Engineer: The target is a blue (type 1) copper domain-containing protein from a Nitrosopumilales archaeon: MDGSSEQGMPDYDPDVANVPKGHVVEWTNNDSMVHTVTSSIDFGETFDSGLLNSGEKFLISTNDLSLGAYEYMCIVHPWMVSTLVVEE

The starting binder is a nanobody, numbered sequentially along its chain: QVQLQESGGGLVQAGGSLRLSCAVSGIIFSEAYMYWYRQAPGKQRELVAIILPNGRTKYADSAKGRFTISRDNTKNTVYLQMDNLKPEDTAVYYCNAILDRVDYWGQGTQVTVSS

In silico complex, binder last:
């Protein structure tokens, strides 16, 4: 990670998640900071967790997603980016 | 040179309203992620509200229903309308912008809510 944000700036884990279509994906905010899981290209139209406080969770059913890659980000920390891949 | 200049703070009685402004120069404002944060004495700085480049907004729980963030891309200005103010809202309010992975902060404006 390049830049000055490294202190208290966690990344998503994993950087790329591959899931079969039809599975549910769960994100948990394990940090003390607020985060979001927000689809990047459309500013959350495809999915958006809203503000997740420490310990809060967000779930997506992949039944409603087409096959392919979905980049997502934290809008509080827009440098935090990851990818969800929905596959067969 | 990038500048973020907050204004509109002051002393107000509980139940009152204030409108904060943050004028931004030196960056492409229409592409910036804009934020309001606040910091009360002895506490950590906390997020209040976010407005995205496309105009979508998000609010911390403490602000929902009482505060409204907005932006005017023709004036390069972000606003925070604060209604039904409580003594707990007393803090220095900071304007924050992120563009191209660079983080810019204003100097803050004091809001004091008396009971």
């Amino acid at each position: 990670m390049d830049g000055s944000s490294e202190q208290g700036m966690p990344d998503y884990d994993p950087d790329v998640a591959n899931v079969p279509k039809g599975h549910v994906v769960e994100w948990t905010n394990n940090d003390s900071m607020v985060h979001t899981v927000t689809s990047s290209i459309d500013f959350g139209e495809t999915f958006d967790s809203g503000l997740l406080n420490s310990g809060e969770k967000f779930l997506i059913s992949t039944n409603d997603l087409s096959l392919g890659a979905y980049e997502y980000m934290c809008i509080v920390h827009p440098w935090m980016v990851s990818t969800l891949v929905v596959e067969e | 040179q990038v500048q973020l200049q907050e204004s509109g703070g002051g002393l107000v009685q509980a139940g009152g309203s204030l409108r904060l402004s943050c004028a931004v120069s030196g960056i492409i404002f229409s592409e910036a992620y804009m934020y309001w944060y606040r910091q009360a004495p002895g506490k950590q700085r906390e997020l209040v509200a976010i407005i995205l480049p496309n105009g979508r907004t998000k609010y911390a729980d403490s602000a929902k229903g009482r505060f409204t963030i907005s932006r005017d891309n023709t004036k390069n200005t972000v606003y925070l309308q604060m209604d039904n103010l409580k003594p707990e809202d007393t803090a220095v309010y900071y304007c924050n912008a992120i563009l191209d992975r660079v983080d810019y902060w204003g100097q803050g404006t004091q809001v004091t809510v008396s009971s």

Analyst: All structures and mutation effects here come from computational prediction, not measurement.

Engineer: The binder's Asn54, in CDR2, rests against target Phe43. Is Asn54Tyr tolerated without loss of affinity?

Analyst: No, predicted affinity is lost. The mutant cannot be placed reliably on the target, so no contacts explain why.

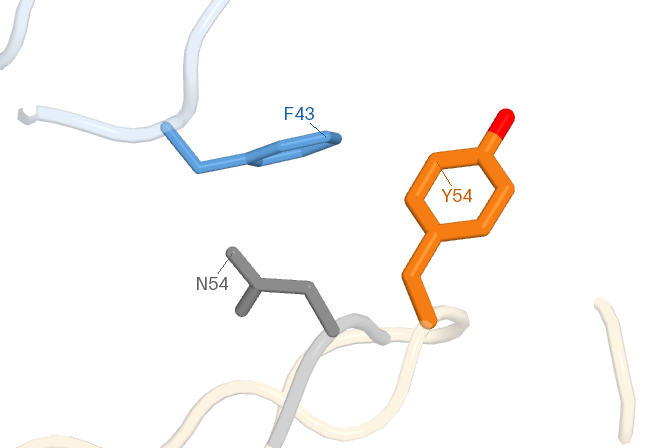
Asn54Tyr beside target Phe43, with the old side chain gray, the new one orange and target residues blue. Each close-up shows one of several predicted models, with close polar atoms joined by dashes; the text counts only contacts that most of the models share.

Engineer: Lys58 in CDR2 forms a salt bridge with target Asp48 and touches Ile75. Would Lys58His be an affinity-maturing change?

Analyst: Yes, it is predicted to mature affinity, and it becomes the working design. Histidine hydrogen-bonds to target Asp48 and lies against Gly50, Leu51 and Ile75. Its ring probably suits a spot where an acid borders hydrophobic side chains.

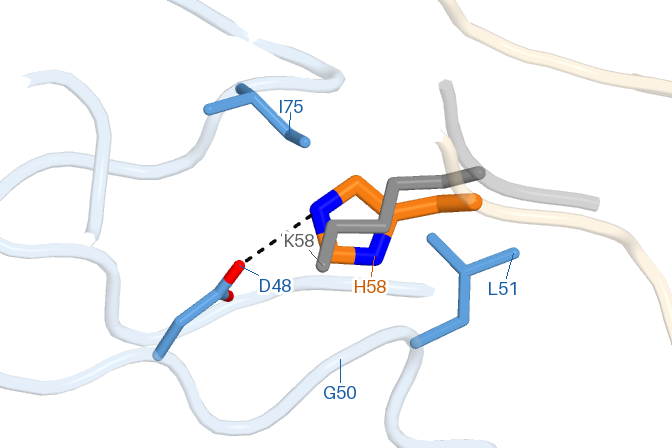
Lys58His with target Asp48, Gly50, Leu51 and Ile75.

Engineer: His58Asn replaces that ring between target Asp48 and its nonpolar neighbours. How would you characterise its impact on the bound state?

Analyst: The modelled bound state is destabilised. Asparagine keeps only the contact with target Ile75, and seems too small to span the patch.

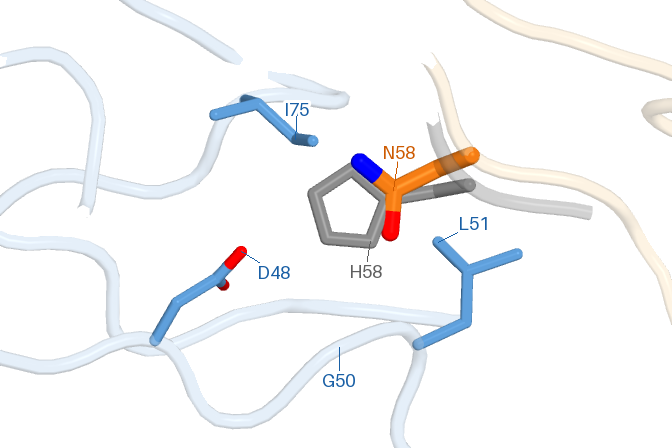
His58Asn with target Asp48, Gly50, Leu51 and Ile75.

Engineer: Tyr33 in CDR1 touches target Phe43 and Met73, while the binder's His58 bonds to target Asp48. Is Tyr33Phe+His58Lys tolerated?

Analyst: No, computed affinity falls. Phe33 adds target Ile75 and Pro78, while Lys58 regains its salt bridge but loses target Gly50 and Leu51. Losing histidine is a plausible cause, given the earlier comparison, but Phe33's effect is not isolated.

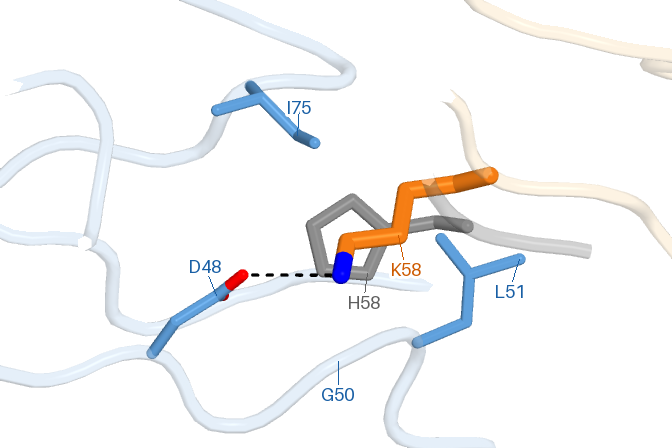
His58Lys with target Asp48, Gly50, Leu51 and Ile75.

Engineer: In CDR2, Ile50 touches target Ile75, and Arg56 meets the target's Phe43 backbone, Gly44 and Asp48. Would Ile50Phe+Arg56Asn mature affinity?

Analyst: No, it sharply erodes predicted affinity, and no dependable binding arrangement emerges. Crowding at position 50 or loss of arginine's salt bridge could be responsible.

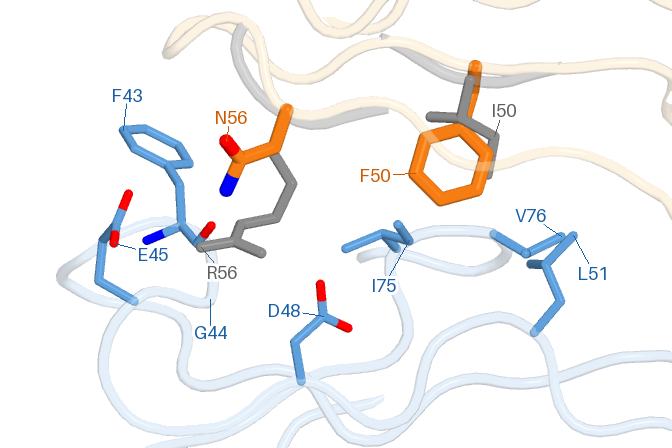
Ile50Phe+Arg56Asn laid onto the earlier design's pose, near target Phe43, Asp48 and Ile75.

Engineer: Leu52 in CDR2 sits against target Phe43 and Ile75, and Arg56 pairs with target Asp48. How does Leu52Asn+Arg56Lys affect the bound state?

Analyst: It is essentially unaltered in the prediction, so neither mutation is kept. Asn52 hydrogen-bonds to the target's Phe43 backbone, and Lys56 preserves the salt bridge. The new bond may offset the lost contacts.

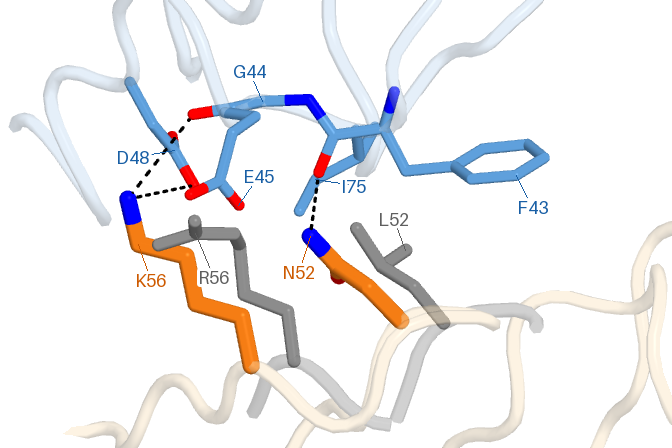
Leu52Asn+Arg56Lys with target Phe43, Asp48 and Ile75.

Engineer: Tyr33Trp enlarges the ring beside target Phe43 and Met73. Is it tolerated without loss of affinity?

Analyst: No, affinity is expected to drop. Tryptophan keeps both partners and adds target Ile75, so the contacts don't explain the loss. Its bulk may fit awkwardly.

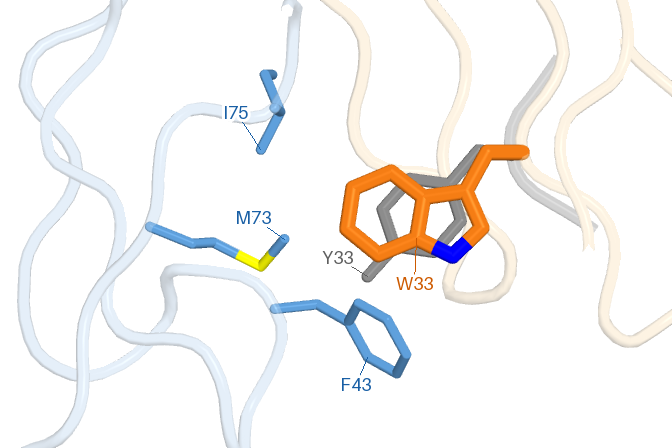
Tyr33Trp with target Phe43, Met73 and Ile75.

Engineer: Tyr59 in CDR2 only grazes target Leu51. Would Tyr59Phe count as affinity-maturing?

Analyst: No, predicted affinity stays about flat, and tyrosine remains. Phenylalanine makes the same glancing contact, suggesting that the hydroxyl contributes little.

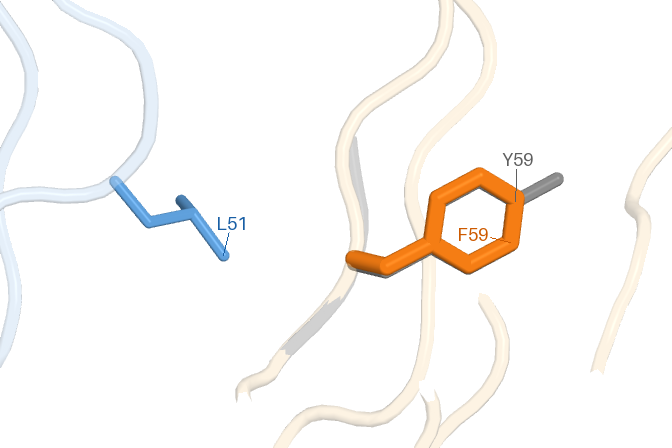
Tyr59Phe with target Leu51.

Engineer: Phe29 in CDR1 has no lasting target contact, and Arg101 in CDR3 brushes target Trp79 and Val81. What does Phe29Ser+Arg101Leu do to the bound state?

Analyst: The modelled bound state is stabilised, and both mutations enter the working design. Leu101 settles against target Pro78, while Ser29 stays out of contact. The binder's Asn54 also gains a hydrogen bond to target Glu45. Leucine plausibly suits this nonpolar patch better than a charge does, though neither mutation can be credited alone.

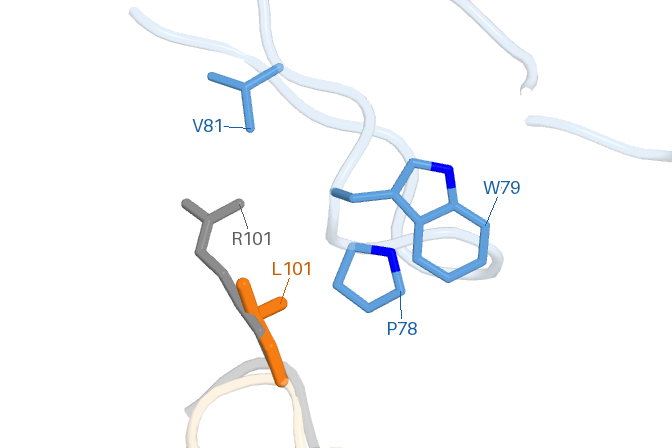
Arg101Leu with target Pro78, Trp79 and Val81.

Engineer: Asn54 now hydrogen-bonds to the target's Glu45 and the backbone of its Asp42 and Phe43. Is Asn54Phe tolerated?

Analyst: No, predicted affinity is lost. Phenylalanine touches target Phe43 but cannot make those bonds, and the binder's Arg56 switches its salt bridge from target Asp48 to Glu45. Together with the tyrosine result, this suggests the loop prefers a small polar partner.

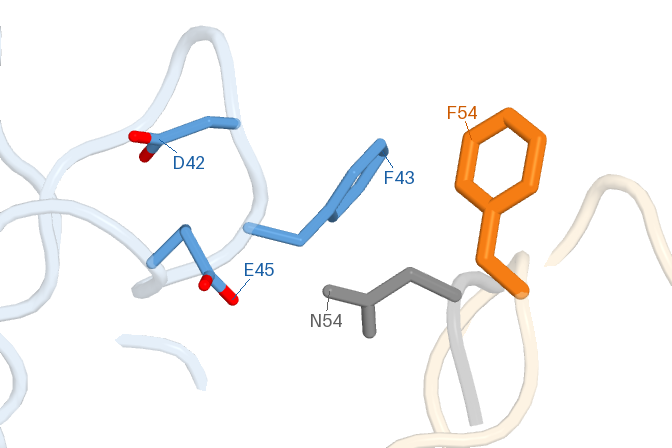
Asn54Phe with target Asp42, Phe43 and Glu45.

Engineer: Tyr33 now contacts target Phe43, Met73 and Ile75, sharing the last with the binder's Ile50. Would Tyr33Phe+Ile50Lys mature affinity?

Analyst: No, computed affinity falls steeply, with no trustworthy placement on the target. Burying a charge against target Ile75 is a likely cost, although the mutations cannot be separated.

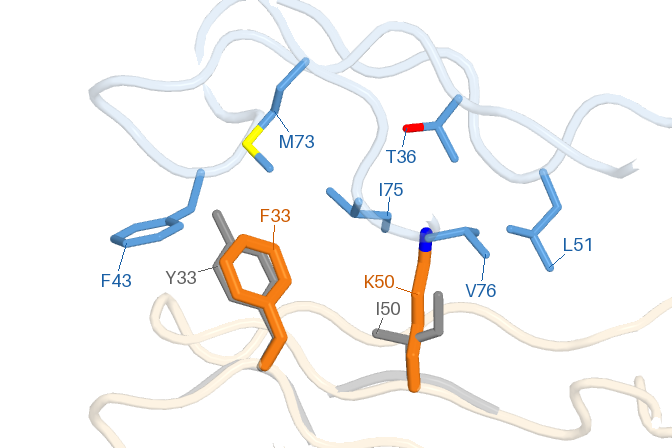
Tyr33Phe+Ile50Lys laid onto the earlier design's pose, near target Phe43, Met73 and Ile75.

Engineer: Tyr35 in CDR1 hydrogen-bonds to the backbone of target Ile75. How would you characterise the impact of Tyr35Val?

Analyst: The predicted bound state is destabilised. Valine only skims target Ile75, and the binder's Leu52 and Asn54 lose contact with target Phe43. Tyrosine's reach and hydroxyl probably help seat the binder.

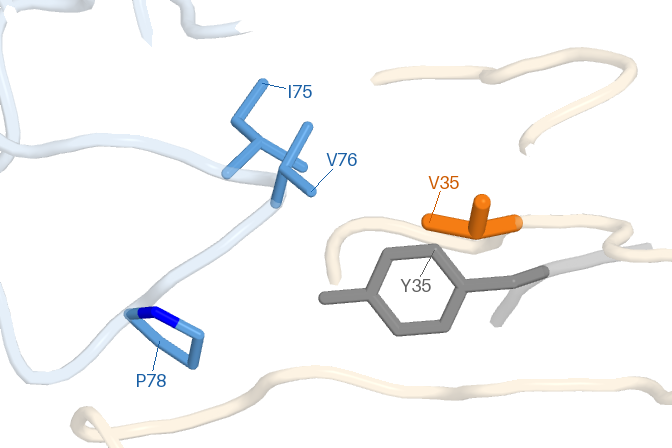
Tyr35Val with target Ile75, Val76 and Pro78.

Engineer: Tyr35Lys+Leu52Tyr replaces that same hydrogen-bond donor and the leucine against target Phe43 and Ile75. Is the pair tolerated?

Analyst: No, modelled affinity declines. Lys35 bonds to the backbone of target Ile75 and Val76, and Tyr52 to target Thr38 and Asp48. However, the binder's Tyr33 loses target Met73, and its Arg56 shifts its backbone bond. The new bonds may not repay that rearrangement or the cost of shedding water.

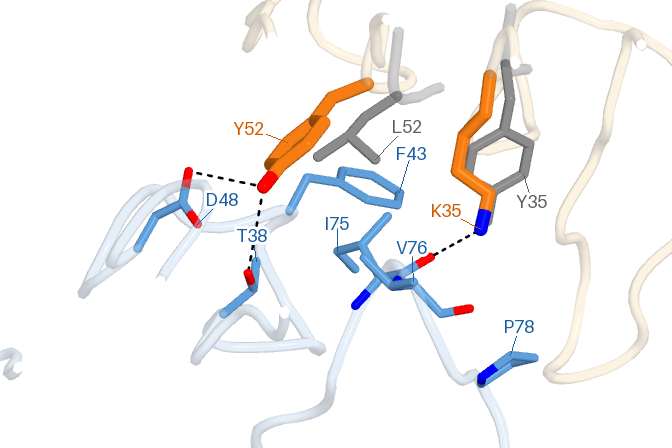
Tyr35Lys+Leu52Tyr with target Thr38, Phe43, Asp48, Ile75 and Val76.

Engineer: Tyr33Ile puts a branched aliphatic side chain where the ring meets target Phe43, Met73 and Ile75. Would that be affinity-maturing?

Analyst: Yes, predicted affinity improves, and Ile33 joins the working design. It keeps target Phe43 and trades Met73 and Ile75 for Pro78. A compact hydrophobic side chain appears to fit here better than a broad ring.

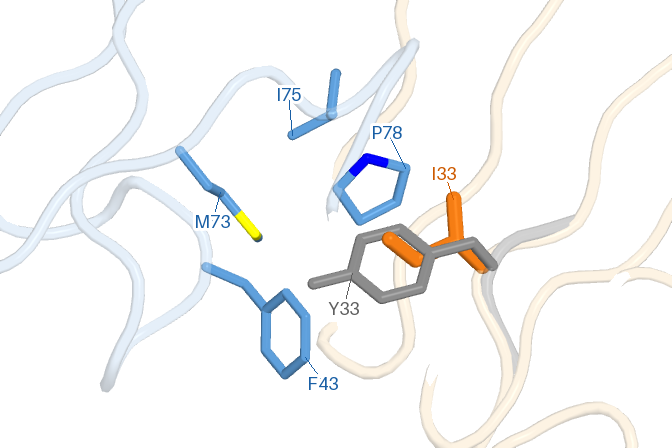
Tyr33Ile with target Phe43, Met73, Ile75 and Pro78.

Engineer: Leu52 still lies against target Phe43 and Ile75. How does Leu52Phe affect the bound state?

Analyst: It is strongly destabilised in the prediction, leaving no reliable complex to inspect. The space is probably too tight for a rigid ring, which would also fit the result for the mutant carrying Tyr52.

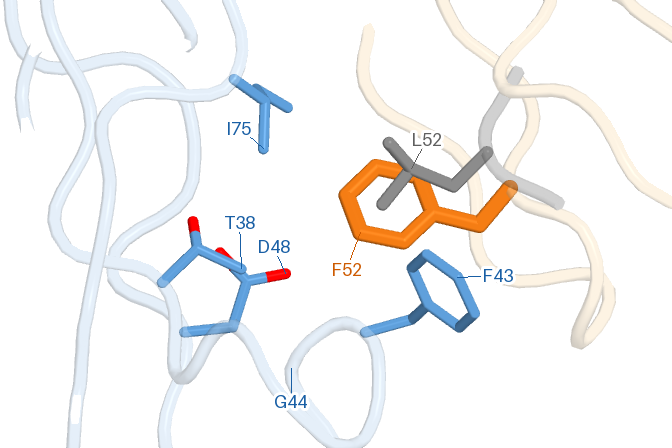
Leu52Phe with target Thr38, Phe43, Asp48 and Ile75.

Engineer: Ile33 touches target Phe43 and Pro78, while Val102 in CDR3 makes no consistent contact. Is Ile33Met+Val102Ile tolerated?

Analyst: Yes, with predicted affinity about unchanged, though the pair is not carried forward. Met33 keeps both partners and Ile102 stays off the target, suggesting that position 33 accepts another nonaromatic hydrophobic residue.

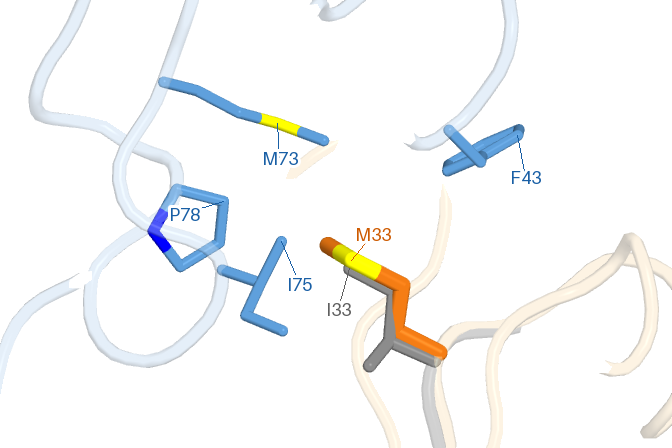
Ile33Met with target Phe43, Met73, Ile75 and Pro78.

Engineer: Tyr35 retains its bond to the target's Ile75 backbone. Would Tyr35Trp mature affinity?

Analyst: No, it greatly erodes predicted affinity. Tryptophan leans on target Val76 and the bond disappears. Its ring nitrogen can donate a hydrogen bond, but presumably not from where tyrosine's hydroxyl sits.

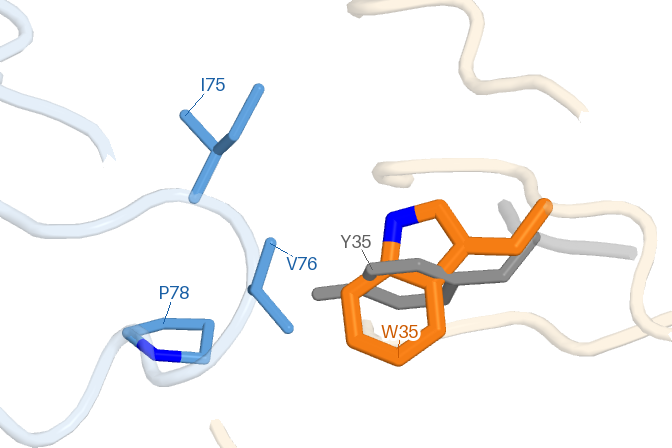
Tyr35Trp with target Ile75, Val76 and Pro78.

Engineer: His58 hydrogen-bonds to target Asp48 and touches Leu51 and Ile75. What is the impact of His58Leu on the bound state?

Analyst: The modelled bound state is severely destabilised. Leucine keeps both hydrophobic contacts but cannot bond to target Asp48, and the binder's Asn54 loses target Glu45. Nonpolar contact alone seems insufficient beside that acid.

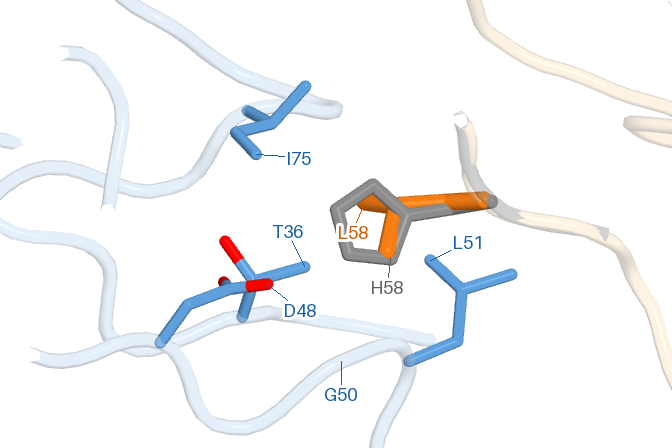
His58Leu with target Asp48, Leu51 and Ile75.

Engineer: Which design comes out best overall?

Analyst: The one carrying Phe29Ser+Tyr33Ile+Lys58His+Arg101Leu: QVQLQESGGGLVQAGGSLRLSCAVSGIISSEAIMYWYRQAPGKQRELVAIILPNGRTHYADSAKGRFTISRDNTKNTVYLQMDNLKPEDTAVYYCNAILDLVDYWGQGTQVTVSS

It is predicted to bind far better than the starting nanobody, with moderate confidence in the modelled interface.

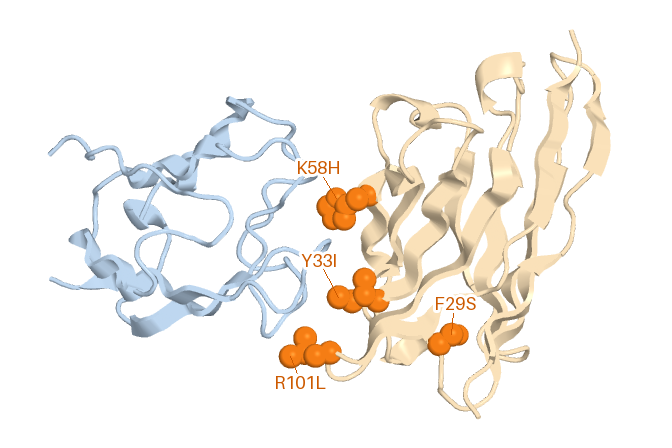
The final complex, with the target pale blue, the binder pale orange and the mutated side chains as orange spheres.

Engineer: What does this target want from a binder?

Analyst: The predictions favor medium-sized hydrophobic side chains over the target's Phe43, Ile75 and Pro78, supplied by the binder's Ile33, Ile50, Leu52, Ile98 and Leu101. Around them, they favor well-placed polar groups. Tyr35 reaches the target's Ile75 backbone, and the small Asn54 bonds to the target loop from Asp42 to Glu45. Target Asp48 takes a positive charge from position 56 and a hydrogen bond from His58, whose ring also covers the neighbouring nonpolar surface.

There is some latitude, since the binder accepts Met33, Asn52 and Lys56 within paired mutations. The predictions disfavor tryptophan at 33, aromatic rings at 52 or 54, and replacing Tyr35 or His58. Bulk or charge at 50 also looks risky, though that evidence comes only from double mutants.